Designing a minibinder for an AsnC/Lrp ligand-binding domain

The target is an AsnC/Lrp ligand-binding domain-containing transcription regulator from the PVC group of bacteria.

Target sequence: MDPLLQVLKARARESVDDLAALLNVTPDEVRTRMADYERRGVIRGYRAVLDEDEAAENKVVAIIEVKVTPEREGGFNHIAHRVCRFPEVVSAYLVSGQADLLLFIEGTDLRTVARFVSEKLSVIPGVTATATSFMLKTYKSHGFLMDAPDERERLSVSP

The starting binder has 85 residues: GLTPADPELIKQAQGIFEVMKRASAKLINRIMRKFSRSFKEDPLARELLERFLRSARASDSPQERQSFKDVMKAAKKLGIKLKVN

Folding the sequences together gives this model.
Amino acid sequence: MDPLLQVLKARARESVDDLAALLNVTPDEVRTRMADYERRGVIRGYRAVLDEDEAAENKVVAIIEVKVTPEREGGFNHIAHRVCRFPEVVSAYLVSGQADLLLFIEGTDLRTVARFVSEKLSVIPGVTATATSFMLKTYKSHGFLMDAPDERERLSVSP
Amino acid sequence: GLTPADPELIKQAQGIFEVMKRASAKLINRIMRKFSRSFKEDPLARELLERFLRSARASDSPQERQSFKDVMKAAKKLGIKLKVN
């Protein structure tokens, strides 16, 4: 993988000058390569990875396992594309295992999530079963620890 | 009255309560804070919480009775008004 993309996966807030110095290239090369990746859709966007407790977010996140009966011509894509149009859906994955799709949705409360499942998701032709779980506590997200070990565990690391 | 969302909400709330039966005070505080809007603003969600609390108070399990105390304390801090006699 291009070292520029590798760095951006971990530290997307670095300045162009800092990226150039780190990669031993010119700032103009960094700008050109980043603009090219954005134009081609290799980079789809940039976002902060937040600690939900420290950021005081007022939302709930549900994880929904979806079982589908794929149609001969569309396979899973027809249902997945339809689901992705809902603004509540922040992530959708085709997965192996007992379920076929794994969705992450955001809502303000239990009823908002329940309405999404009963009124929007379950009514899609081909959706045969759903199972909903809530994200109650995040320990690690996108490689960032959200729940670090307490001070007692620091003794396992050399000072 | 019943809406298509009510059976789903009931199932979802029951799942949360099953976790709270086994949760520490810290985790209970987090869960209650996360769903405080639901318990304040949704009469069905609040009624379900009240039923859970009555069951936990009457439970033979000391852990579930402790969960009752921890949830009641969290609800008070969050301003969730509950009818649990």

The target's site combines a helix bearing Leu110, Arg111 and Ala114 with nonpolar Val60, Phe134 and Leu136, bordered by acidic Glu52, Asp53 and Asp109. All structures and binding changes here are computed, with no measurement to confirm them.

Each mutant is made from, and compared with, the template, the best design so far. Substituted residues are the binder's, and their partners the target's.

1. Does Pro7 to Lys, at a first-helix position with no lasting target contact, improve affinity? Prediction: Yes, affinity improves, and this becomes the template. Lys7 has no partner either, so contacts do not explain the gain; removing proline may steady the helix.

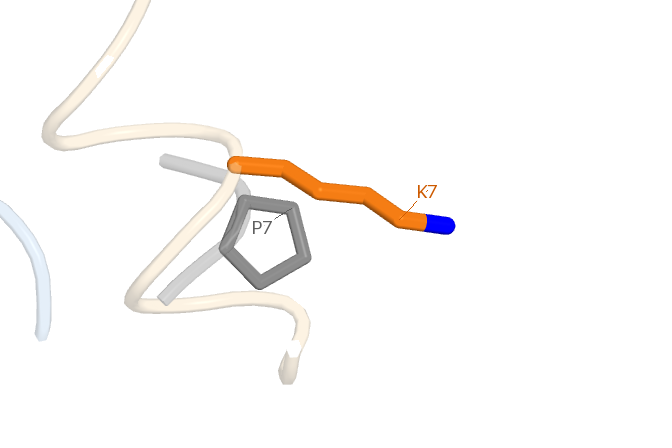
Pro7 to Lys, with the old side chain gray and the new orange; target residues, blue in close-ups, are too distant to appear here. Here and below, any dashes link polar atoms that lie close in one sampled model; the description keeps to bonds found in a majority of the models.

2. Leu9, in the first helix, lies against Leu110 and Arg111. In which direction does Leu9 to Ile push binding? Prediction: Nowhere much, and the template stands. Ile9 also reaches Ala114, but neighboring binder residues lose contacts, perhaps cancelling any benefit.

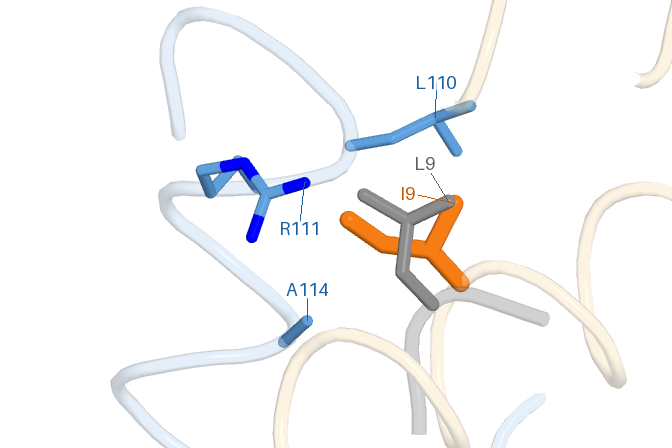
Leu9 to Ile, beside target Leu110, Arg111 and Ala114.

3. Arg33, in the second helix, only grazes Asp53. Does binding rise after Arg33 to His? Prediction: No, it stays about flat, and Arg33 remains. His33 finds no partner, suggesting the original contact adds little to this template.

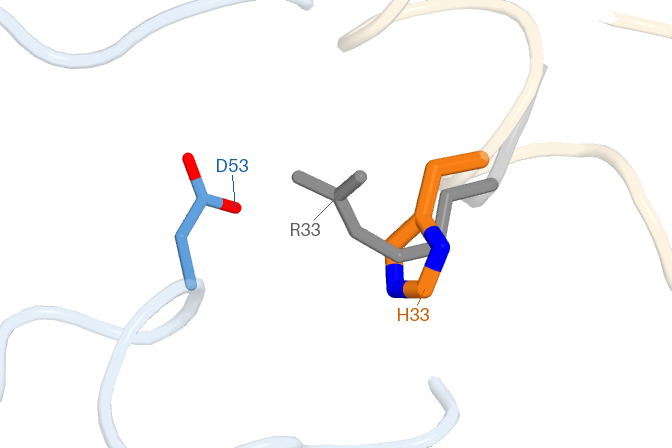
Arg33 to His, near target Asp53.

4. Leu44, in the third helix, just brushes Arg111. Could you tell me whether Leu44 to Arg improves affinity? Prediction: No, affinity drops, so Leu44 stays. Arg44 puts positive charge near Arg111; repulsion or the loss of leucine's nonpolar bulk may be responsible.

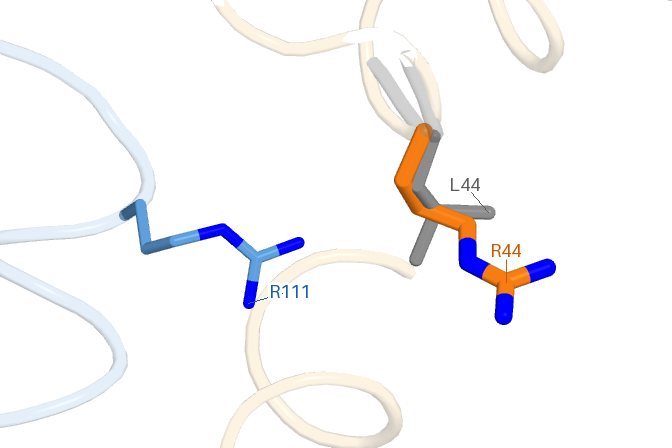
Leu44 to Arg, near target Arg111.

5. In the first helix, Ala5 touches Arg115, while Gln12 meets Ala114, Thr132 and Phe134. Which way do Ala5 to Ser and Gln12 to Tyr push binding? Prediction: Upward, and both enter the template. Ser5 hydrogen-bonds to Arg111, and Tyr12 extends its reach to Leu110 and Val113. The ring plausibly fills this largely nonpolar patch better, though either substitution could contribute.

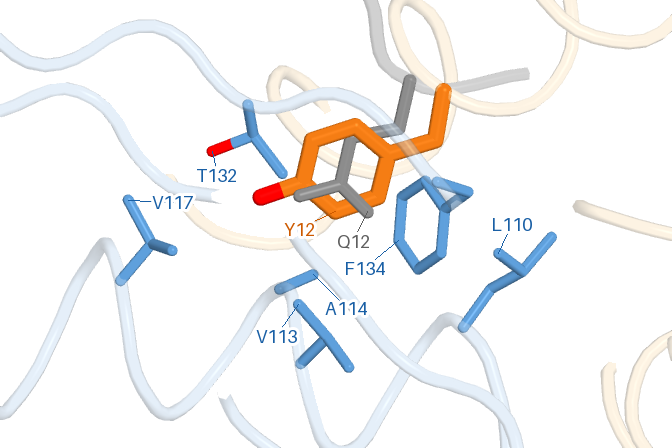
Gln12 to Tyr, among target Leu110, Val113, Ala114, Thr132 and Phe134.

6. Asp42, in a loop, forms a salt bridge with Arg111, which Leu44 skims. Does binding rise after Asp42 to Lys and Leu44 to Asp? Prediction: No, it falls sharply, and neither is kept. Lys42 lies against Asp109 and Arg111, while Asp44 takes over the bridge. Moving the acid evidently does not compensate, and position 44 may dislike either charge.

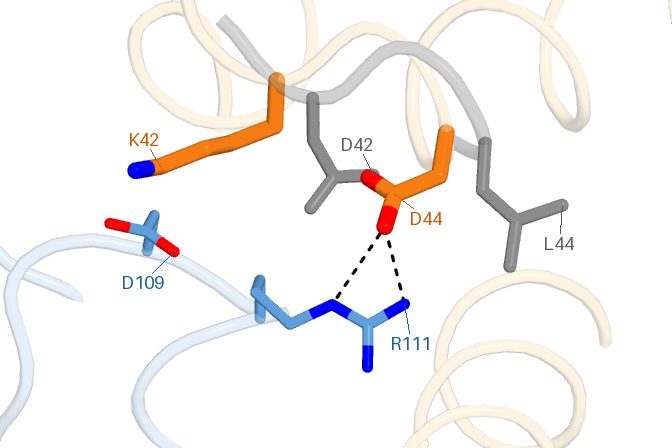
Asp42 to Lys and Leu44 to Asp, near target Asp109 and Arg111.

7. Leu9 rests on Leu110 and Arg111; second-helix Lys34 pairs with Glu52 and touches Leu136. Do Leu9 to Tyr and Lys34 to Val improve affinity? Prediction: No, affinity drops steeply, and the template stands. Tyr9 keeps the same partners, but Ser5 loses its hydrogen bond. Val34 gives up the salt bridge and scarcely reaches Val60. Crowding at 9 or a gap at 34 could be the cause.

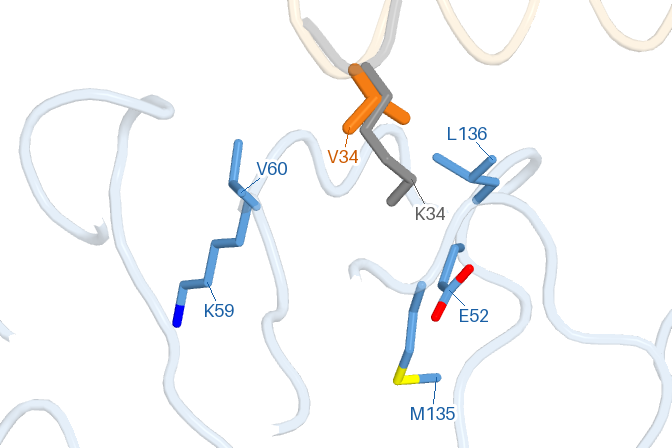
Lys34 to Val, near target Glu52, Val60 and Leu136.

8. Tyr12 covers the patch from Leu110 to Phe134, and second-helix Leu27 touches Lys137. Where do Tyr12 to Leu and Leu27 to Trp push binding? Prediction: Downward, so both are discarded. Trp27 adds Tyr139 and Leu155, but Leu12 no longer reaches Leu110. Losing the ring may outweigh the added contacts, although the effects are not separated.

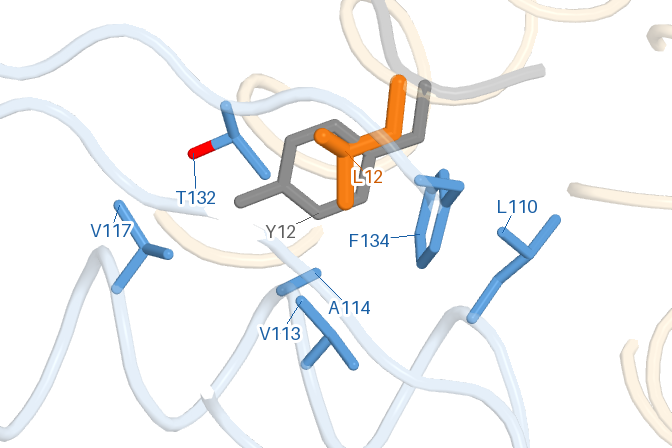
Tyr12 to Leu, among target Leu110, Val113, Ala114 and Phe134.

9. Tyr12 spans that same patch, while the binder's loop residue Asp60 has no stable partner. Does binding rise after Tyr12 to Gln and Asp60 to Lys? Prediction: No, it falls, and the template is unchanged. Gln12 lets go of Leu110 and Val113, and Lys60 gains nothing. This again suggests a ring suits position 12, though the charge reversal may matter too.

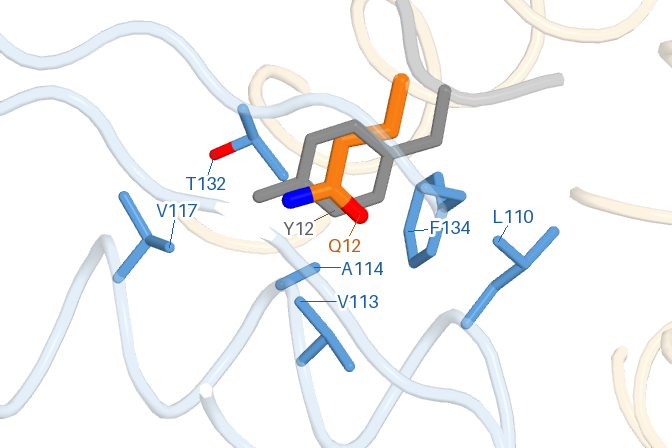
Tyr12 to Gln, among target Leu110, Val113, Thr132 and Phe134.

10. Glu8, in the first helix, lies along Ala114 and Val117. Would Glu8 to Val improve affinity? Prediction: No, affinity drops greatly, so Glu8 stays. Val8 retains only Ala114, although Tyr12 gains a hydrogen bond to Thr132. Valine is probably too short to reach Val117, and it suits helices less well.

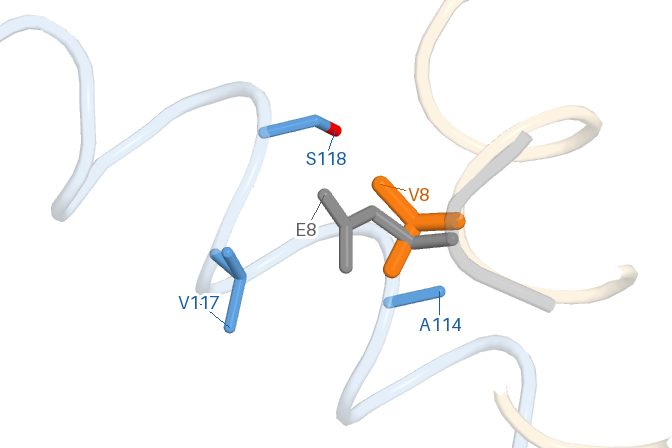
Glu8 to Val, beside target Ala114, Val117 and Ser118.

11. In the second helix, Arg30 pairs with Asp53 and touches Lys137, while Ser38 hydrogen-bonds to the Leu110 backbone. In which direction do Arg30 to Lys and Ser38 to Ala push binding? Prediction: Downward, and neither is retained. Lys30 keeps those contacts, but Ala38 has no hydroxyl for the hydrogen bond, and Lys34 loses its bridge to Glu52. Either loss could contribute.

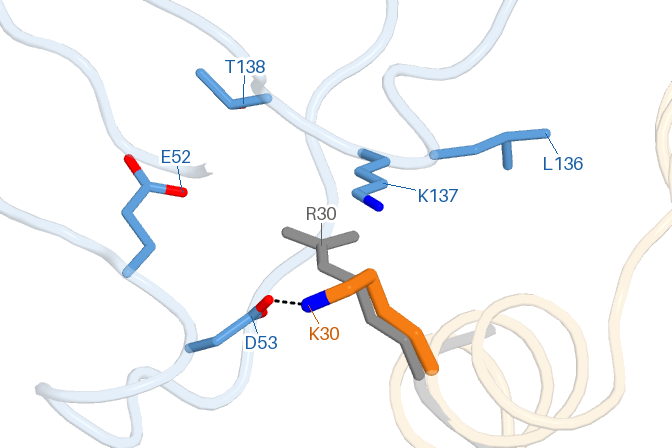
Arg30 to Lys, near target Glu52, Asp53 and Lys137.

12. Lys34 engages Glu52 and Leu136; the binder's loop residue Ser61 makes no lasting target contact. Does binding rise after Lys34 to Ile and Ser61 to Asp? Prediction: Yes, it rises, and both join the template. Ile34 trades the salt bridge for a fit against Val60 and Leu136, which the shorter valine did not achieve. That packing is a plausible cause, but Asp61, though partnerless, may help indirectly.

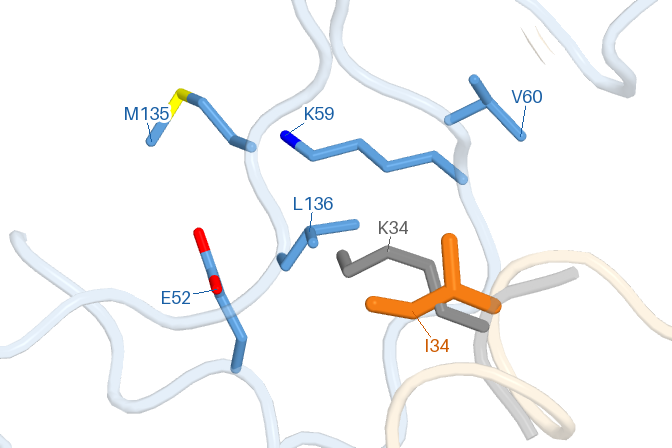
Lys34 to Ile, near target Glu52, Val60 and Leu136.

13. Ile34 sits against Val60 and Leu136, and Asp42 pairs with Arg111. Do Ile34 to Thr and Asp42 to Gln improve affinity? Prediction: No, affinity drops a long way, and the template stands. Thr34 loses Leu136 and hardly meets Val60. Gln42 hydrogen-bonds to Asp109 and the Arg111 backbone but cannot form a salt bridge. Lost packing and lost charge are both plausible causes.

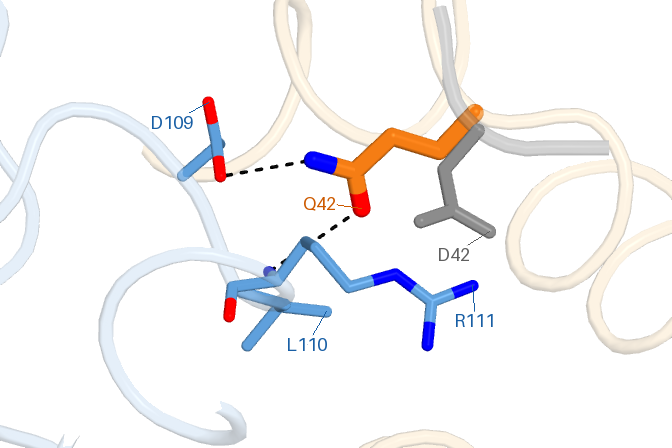
Asp42 to Gln, beside target Asp109, Leu110 and Arg111.

14. First-helix Pro4 grazes Ser118; second-helix Arg37 touches Thr108 and pairs with Asp109. Which way do Pro4 to Ser and Arg37 to Lys push binding? Prediction: It stays roughly put, so neither is adopted. Ser4 remains marginal, while Lys37 keeps the bridge and hydrogen-bonds to Thr108. Either positive side chain seems to serve.

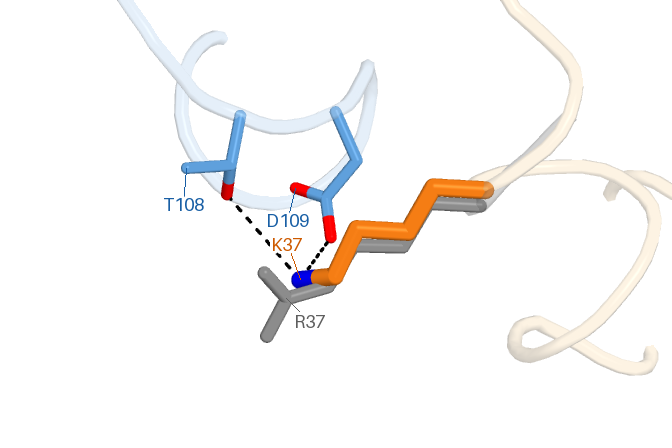
Arg37 to Lys, beside target Thr108 and Asp109.

15. First-helix Asp6 forms a salt bridge with Arg111, and Arg33 now forms one with Asp53. Does binding rise after Asp6 to Trp and Arg33 to Tyr? Prediction: No, it falls heavily, and both are dropped. Trp6 has little contact with Arg111, while Tyr33 turns to Ala56 and Asn58. Since His33 was tolerated earlier, losing Asp6 is the likelier cause, though that involved a different template.

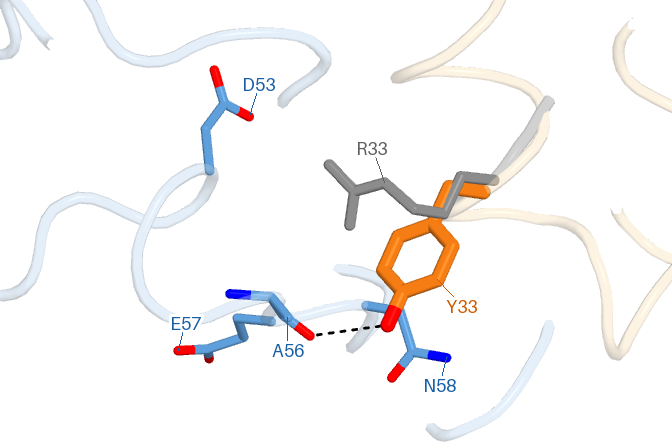
Arg33 to Tyr, near target Asp53, Ala56 and Asn58.

16. Tyr12 contacts Leu110, Val113, Ala114, Thr132 and Phe134. Does Tyr12 to Phe improve affinity? Prediction: No, affinity is about steady, and Tyr12 stays. Phe12 keeps the same partners, suggesting the ring matters more than the hydroxyl.

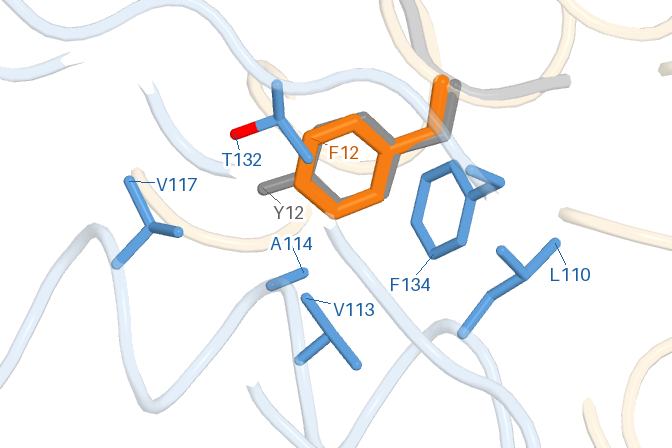
Tyr12 to Phe, among target Leu110, Val113, Ala114, Thr132 and Phe134.

The best design overall is mutant 12, carrying Ser5, Lys7, Tyr12, Ile34 and Asp61. It is predicted to bind far better than the start, with a confidently modelled interface.

Final sequence: GLTPSDKELIKYAQGIFEVMKRASAKLINRIMRIFSRSFKEDPLARELLERFLRSARASDDPQERQSFKDVMKAAKKLGIKLKVN

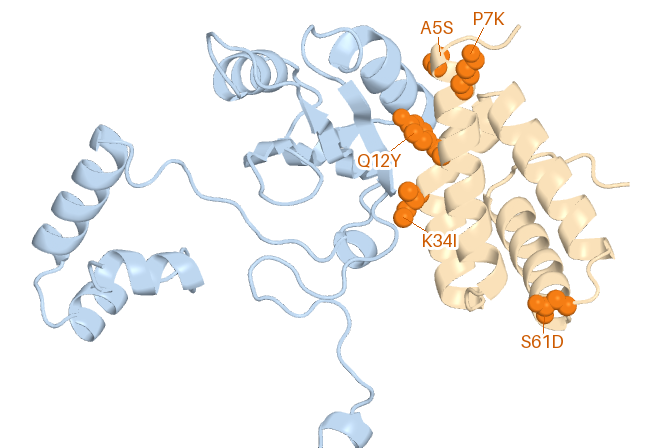
The final complex, with the target pale blue, the binder pale orange and side chains that differ from the start as orange spheres.

What does this target want? The predictions favor a nonpolar center: an aromatic ring at binder position 12 over target Leu110, Val113 and Phe134, leucine or isoleucine at 9, and isoleucine at 34 against Val60 and Leu136. Binder Phe35, never varied, also covers this surface.

Around that center, they favor acids at binder positions 6 and 42 facing Arg111, Glu8 reaching Val117, Arg30 facing Glu52 and Asp53, a positive residue at 37 for Asp109, and serines at 5 and 38 hydrogen-bonding to Arg111 and the Leu110 backbone. They disfavor proline at 7, valine at 8, short side chains at 34 and charge at 44. Many of these preferences come from paired substitutions and so remain tentative.